Design review of a minibinder against a Hyphomicrobiales type III secretion system chaperone

The surface that the starting binder covered on this type III secretion system chaperone ran from the end of a helix, across a loop and along the edge of a β-strand. It offered exposed backbone and hydrophobic side chains, bordered mostly by acidic residues. All structures and binding effects described here were estimated by computation, and none was tested experimentally.

Target sequence, possibly one domain of the protein: MPSHATRQIEAAFETFAARIDLEGFAFDPEGNAVLAFDEVLVDFQILDGDGVLLVMSRLGAPPLDSADLYGRLLDANFLWSGTGGATIARDPDGSDIVLMRRIPGDGLTAETLEEAVGTFVSVAEAFMAEIAGGDSSTESSGDDLIADRHAIRI

Starting binder, 93 residues: PEEYRFDIELYDEETGKYVNIIIILKKGDKENEYYVSVEIYIGPDPDSEEFKKSKINLYNREKVIIENEEDIEEIVEKFKEKAEKVIKLYLSR

In the starting model, binder Asn57 and Tyr59 paired with the target strand through backbone hydrogen bonds at Val34 and Ala36. Binder Ile56, Val86, Leu89 and Tyr90 added hydrophobic contacts, while binder Arg61 and Arg93 formed salt bridges with target Glu114 and Asp43, respectively. Each design was made from the best one so far, called the template, and compared with it. Mutations always refer to the binder.

Design 1. Glu39Val/Lys82Pro was predicted to be neutral, and the template stayed. Both original side chains lay at the fringe of the interface. Valine kept a faint contact with target Glu23, and proline lost the lysine's faint contact with target Asp38. The binder shifted, so that its first strand met target Ala151, Ile152 and Arg153 while its Ser37 lost a hydrogen bond to the backbone of target Glu23. These changes may have offset each other.

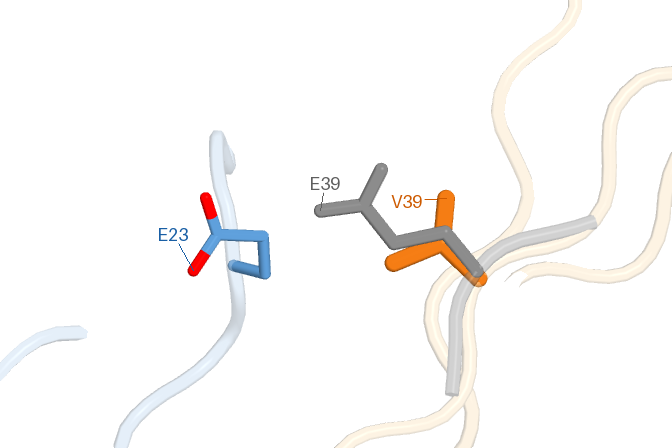
Glu39Val beside target Glu23, with the old binder laid onto the new pose, the old side chain in gray, the new one in orange and the target in blue. Only one of the repeated predictions is pictured each time, with dashes for its possible hydrogen bonds; the discussion ignores those that don't recur across predictions.

Design 2. Arg5Glu was predicted to be tolerated but was not carried forward. The arginine had no steady partner, and the glutamate only grazed target Ile154. The binder moved and its Arg61 lost the salt bridge to target Glu114, at no evident net cost.

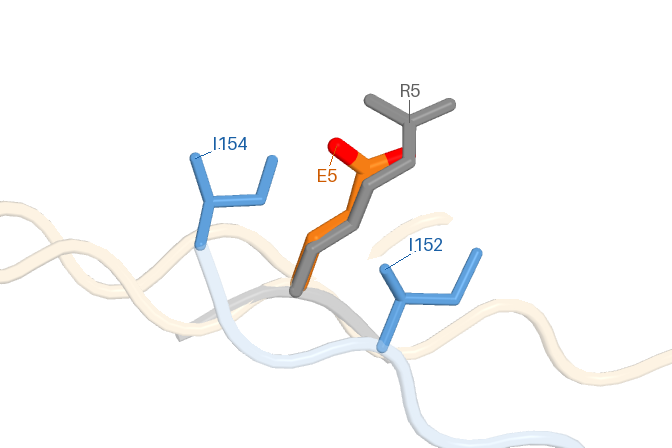
Arg5Glu near target Ile152 and Ile154, with the old binder laid onto the new pose.

Design 3. Lys82Asn came out behind in the prediction and was dropped. A light contact with target Asp38 disappeared, and the binder shifted with the same first-strand gains and Ser37 loss as in design 1. This time binder Asn57 also left target Phe25, and binder Arg61 lost its salt bridge. Those combined losses may have mattered more than the lysine itself.

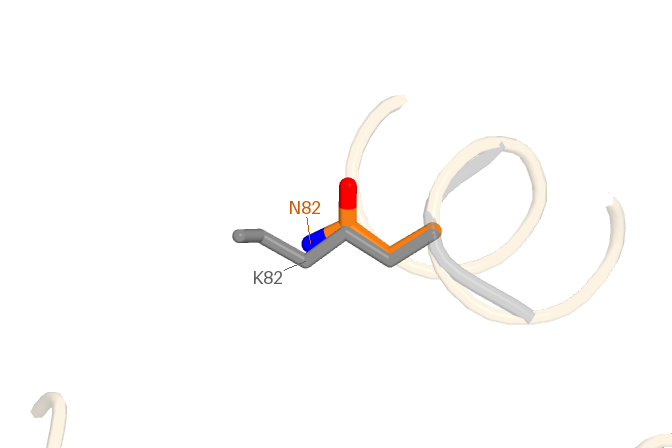
Lys82Asn, with the old binder laid onto the new pose and no target residue close enough to draw.

Design 4. Ile56Gly/Asn57Ser/Tyr59His/Arg61Asn was predicted to be severely damaging and was discarded. In the template, this stretch covered target Ile20, Leu22, Phe25, Val34, Leu35, Phe37 and Leu41. The variant could not be placed reliably on the target, so its contacts were unknown. Every replacement was smaller, which probably stripped packing from around the paired strands, though no single mutation could be blamed.

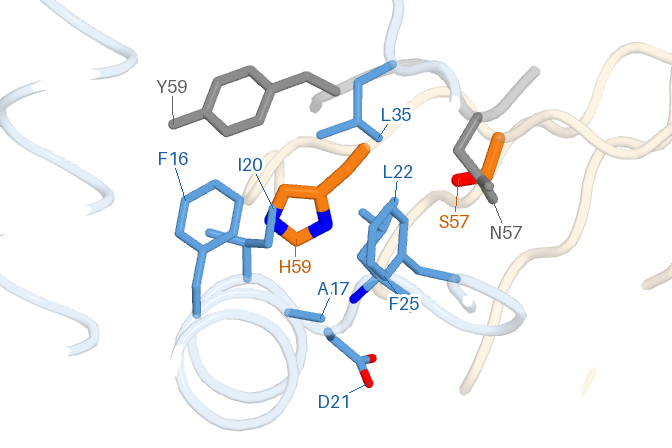
Asn57Ser and Tyr59His laid onto the template's pose, near target Phe16, Ile20, Leu22, Phe25 and Leu35.

Design 5. Leu58Met/Lys82Ile/Tyr90Trp/Arg93Ser fell far behind in the prediction, leaving the template unchanged. Binder Tyr90 and Arg93 had both rested against target Leu41, with the arginine also pairing with target Asp43. No dependable bound arrangement emerged for the variant. A bulkier ring and the loss of the arginine might have disrupted this patch, but the other two mutations could also have contributed.

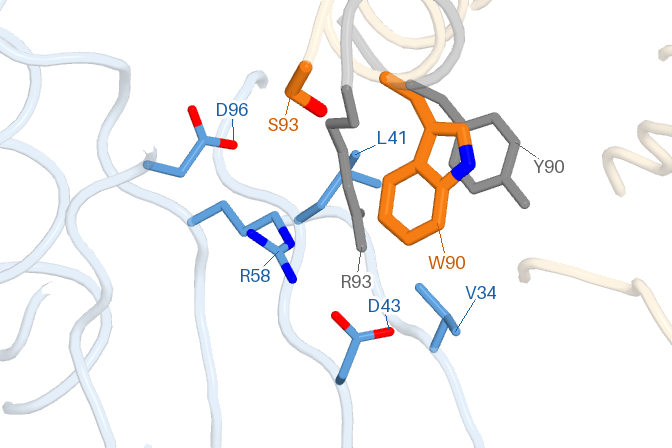
Tyr90Trp and Arg93Ser laid onto the template's pose, near target Val34, Leu41, Asp43 and Arg58.

Design 6. Ile24Thr/Asn60Gln/Lys82Glu/Leu89Lys came out level in the prediction and was not kept. The first three positions had made only glancing contacts. Binder Leu89 had packed against target Glu39 and Leu41, which the lysine merely brushed, and binder Asn57 lost its contact with target Leu22. A large hydrophobic side chain therefore seemed dispensable at position 89.

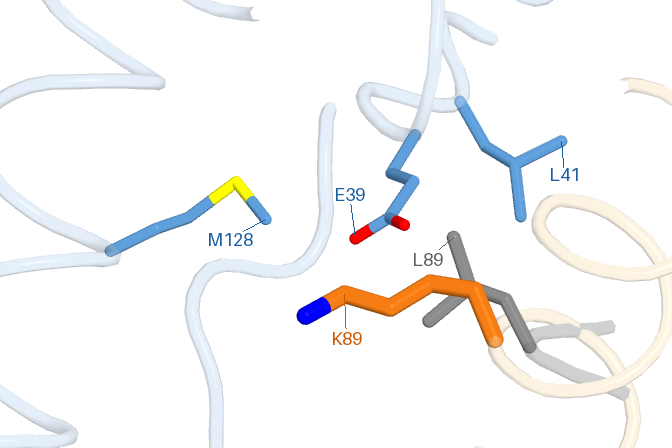
Leu89Lys beside target Glu39, Leu41 and Met128.

Design 7. Lys53Phe/Ile56Leu/Arg61Met/Lys85Leu was predicted to be strongly deleterious and was rejected. The two lysines had lain near target Glu30 and Glu39, the arginine had paired with target Glu114, and the isoleucine had sat against target Val34 and Leu41. The variant's position on the target was uncertain. Removing three positive charges that faced acidic residues was a plausible cause, as was the altered branching at position 56.

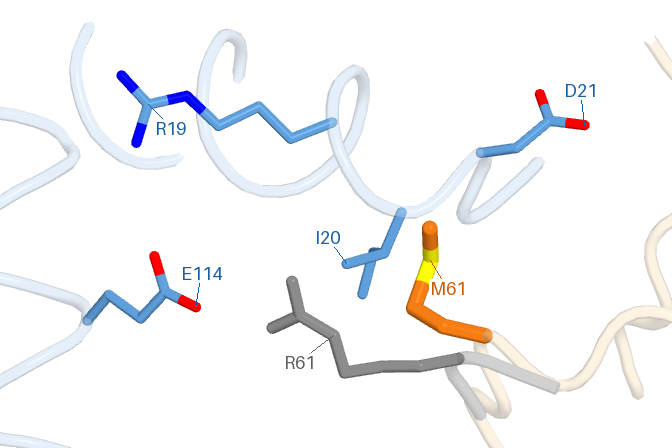
Arg61Met laid onto the template's pose, near target Arg19, Ile20, Asp21 and Glu114.

Design 8. Ile24Met/Glu39Asp/Lys55Glu/Arg61Phe came out far behind in the prediction, and the template stood. Binder Lys55 had hydrogen-bonded to the backbone of target Gly24, and binder Arg61 had contacted target Ile20 and Glu114. With no trustworthy model of the new complex, the cause could only be inferred. Phenylalanine could not form a salt bridge, and the new glutamate would have brought negative charge toward an acidic loop.

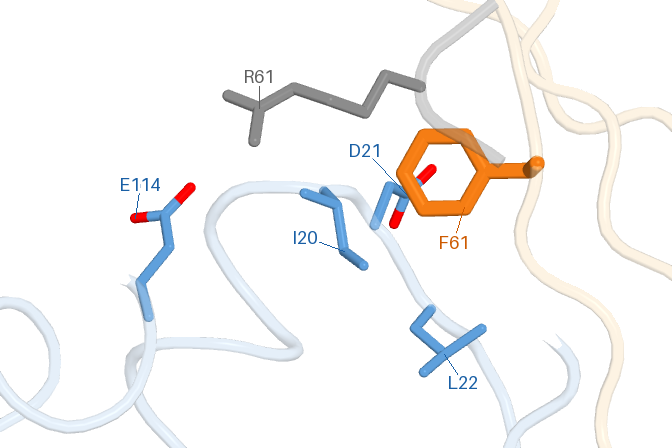
Arg61Phe laid onto the template's pose, near target Ile20, Asp21, Leu22 and Glu114.

Design 9. Tyr35Gly was predicted to be beneficial, and this design became the template. The tyrosine had lain against target Asp21, which glycine hardly reached. The binder settled differently, with its Lys63 forming a salt bridge to that aspartate and its Ser37 packing against target Glu23, although its Arg93 lost contacts with target Leu41 and Asp43. Removing the ring apparently let the acidic loop find more suitable partners.

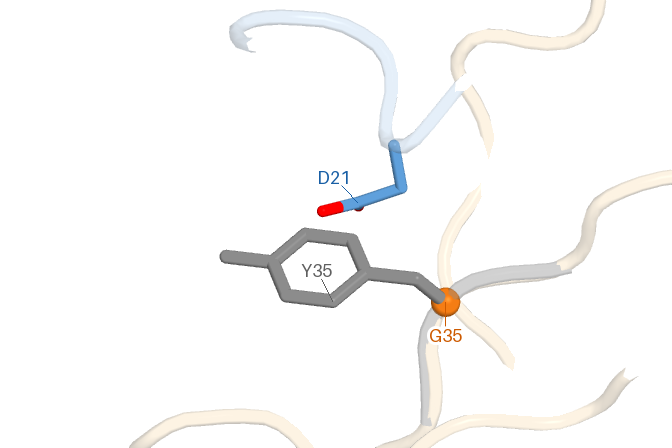
Tyr35Gly beside target Asp21, with the old binder laid onto the new pose.

Design 10. Asp7Gln/Leu10Met was predicted to be neutral and was not adopted. In the template, the binder's first strand ran along the target's C-terminal segment. Position 7 kept its backbone hydrogen bond to target His150, a contact that needed no particular side chain. Methionine retained the leucine's contacts with target Leu145 and Ala147 and added Ile146. Further gains, including a salt bridge from binder Lys53 to target Glu30, brought no overall advantage.

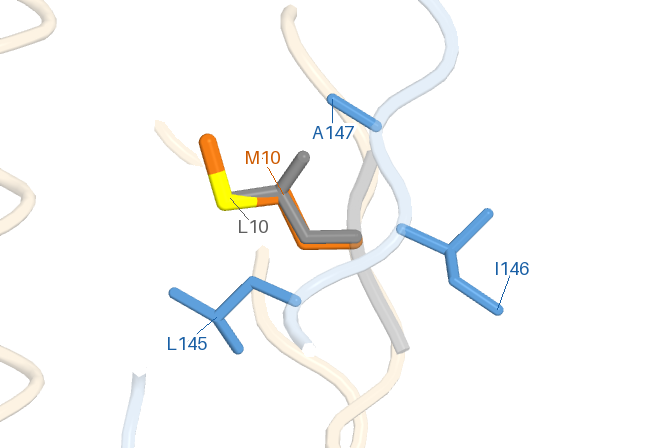
Leu10Met against target Leu145, Ile146 and Ala147.

Design 11. Asn57Trp/Asn60Tyr finished level with the template in the prediction and did not replace it. Tryptophan preserved the strand pairing and spread onto target Glu23, Gly24 and Phe25, while position 60 stayed peripheral. As the binder shifted, its Arg93 regained target Asp43, but its Ser37 and Lys55 lost their hydrogen bonds to the target loop. The extra packing may have been paid for in polar contacts.

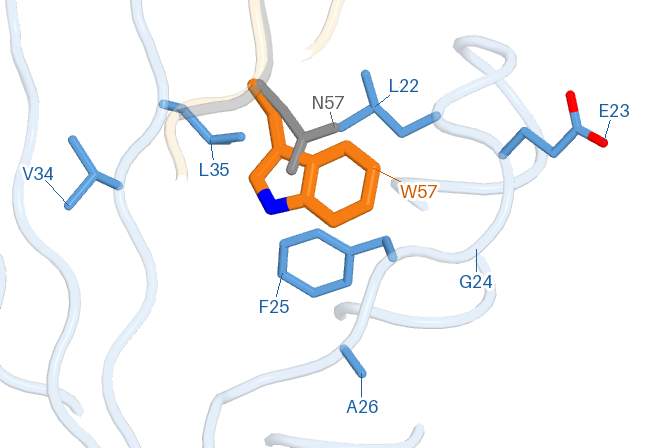
Asn57Trp beside target Leu22 through Ala26, Val34 and Leu35.

Design 12. Glu9Asp was predicted to be tolerated, and the template was retained. The glutamate had made a backbone hydrogen bond with target Asp148 while holding a like charge close to it. In the shifted complex, the aspartate had no steady contact. Relief of repulsion may have balanced the lost bond.

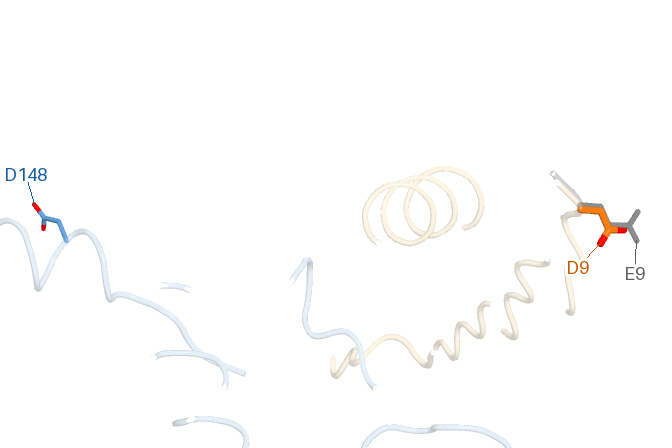
Glu9Asp near target Asp148.

Design 13. Phe6Ala/Leu89Ala came out ahead in the prediction, and both mutations were carried forward. Binder Ala6 only skimmed target Ala151, where the phenylalanine had packed, and binder Ala89 kept target Glu39 but lost Leu41. Elsewhere, binder Tyr4 reached target Ile154 and binder Arg5 paired with the backbone of target Arg153, despite their like charges, while binder Arg61 left target Ile20. Less bulk may have let the strands pair further along, but neither mutation was tried alone.

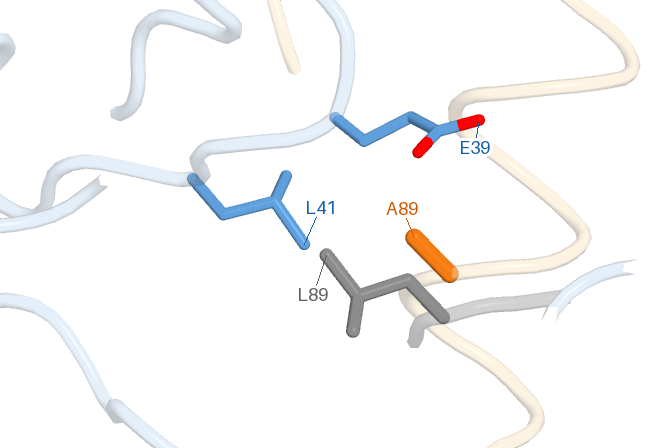
Leu89Ala beside target Glu39 and Leu41.

Design 14. Arg61Tyr/Arg93Lys was predicted to be deleterious and was set aside. Tyrosine packed against target Ile20 but gave up the salt bridge to target Glu114. Lysine gained a hydrogen bond to the backbone of target Arg58, a residue the arginine had only grazed. The lost charge at position 61 seemed the likelier cause, in keeping with designs 4, 7 and 8.

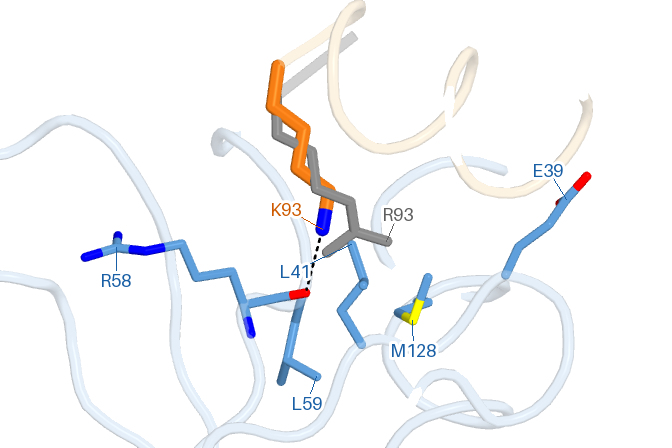
Arg93Lys near target Glu39, Leu41, Arg58, Leu59 and Met128.

Design 15. Glu9Asp/Asn57Tyr was predicted to be advantageous and became the template. Tyrosine kept the strand pairing and the packing against target Leu22 and Leu35, added Phe25, and hydrogen-bonded to the backbone of target Gly24 and Ala26. Position 9 lost its backbone bonds to target Asp148 and Arg149 and a salt bridge to the latter. At target Arg153, both a repulsion from binder Arg5 and a salt bridge from binder Asp7 disappeared. Since Glu9Asp alone had been neutral on an earlier template, the tyrosine probably supplied the gain.

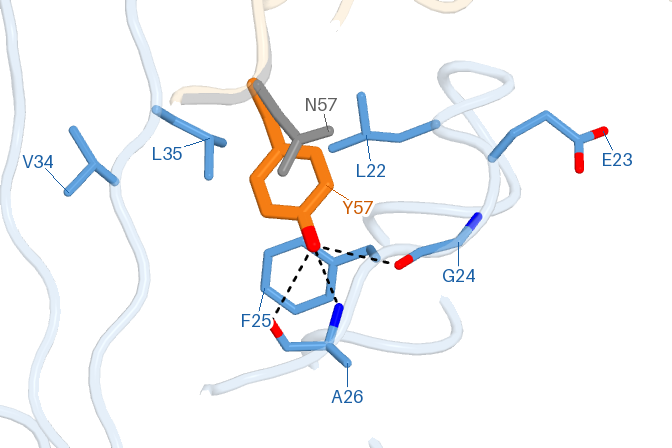
Asn57Tyr beside target Leu22 through Ala26, Val34 and Leu35, with the old binder laid onto the new pose.

Design 16. Gly35Tyr/Ser37Ala came out behind in the prediction and was not kept. The restored ring again lay against target Asp21, the binder shifted, and its Lys63 lost the salt bridge to that residue. Alanine also lost the serine's light contacts with target Leu22 and Glu23. The result mirrored design 9, although a contribution from Ser37Ala could not be excluded.

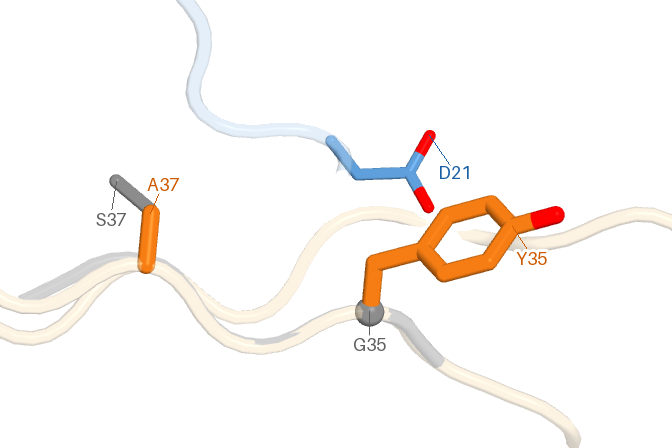
Gly35Tyr and Ser37Ala near target Asp21, with the old binder laid onto the new pose.

Design 17. Glu3Arg/Arg5Glu/Glu84Lys/Arg93Gln was predicted to be beneficial, and all four mutations were kept. Positions 3, 5 and 84 had lacked steady contacts in the template. Binder Arg3 remained marginal, but binder Glu5 formed a backbone hydrogen bond and a salt bridge with target Arg153, and binder Lys84 packed against target Leu145. Glutamine gave up target Leu41 and rested against target Arg58 without the arginine's repulsion. Better charge matching was a reasonable explanation for the group, though Arg5Glu alone had been neutral on the starting binder.

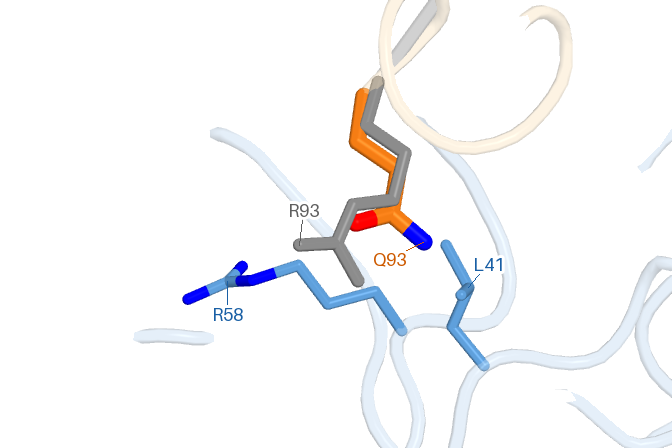
Arg93Gln beside target Leu41 and Arg58, with the old binder laid onto the new pose.

Design 17 was the best overall, far ahead of the start in the prediction and with a confidently modelled interface. It carried Glu3Arg/Arg5Glu/Phe6Ala/Glu9Asp/Tyr35Gly/Asn57Tyr/Glu84Lys/Leu89Ala/Arg93Gln.

Final sequence: PERYEADIDLYDEETGKYVNIIIILKKGDKENEYGVSVEIYIGPDPDSEEFKKSKIYLYNREKVIIENEEDIEEIVEKFKEKAKKVIKAYLSQ

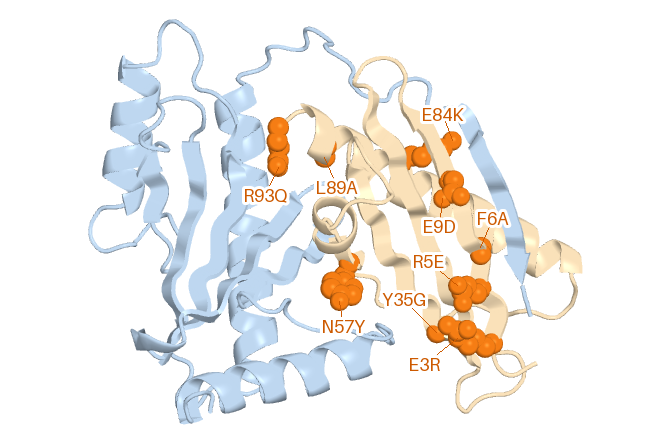
The whole final complex, with the target in pale blue, the binder in pale orange and the side chains that differ from the start as orange spheres.

The predictions favored a binder that paired with two target strands. At target Val34 and Ala36, binder Tyr57 and Tyr59 supplied backbone bonds and aromatic packing, supported by hydrophobic Ile56, Val86 and Tyr90. Position 57 seemed best served by a ring that could also hydrogen-bond to the adjoining target loop. Along target Ile146 to Arg153, binder Glu5, Asp7, Asp9 and Tyr11 paired through their backbones, with Asp9 back in contact in the final model. Beside them, binder Tyr4 covered target Ile154, and binder Leu10 and Ile87 covered target Leu145.

Around those strands, the predictions favored complementary charge: binder Lys26, Lys53, Arg61 and Lys63 opposite target Glu23, Glu30, Glu114 and Asp21, respectively, and acidic or neutral residues opposite target Arg153 and Arg58. They also favored glycine at binder position 35 and, as a pair, alanines at 6 and 89. The changes to avoid were a bulky ring at 35, asparagine at 82, wholesale trimming of positions 56 to 61, and loss of positive charge facing the acidic rim. Every design that replaced binder Arg61 fell behind in the prediction, although none changed it alone.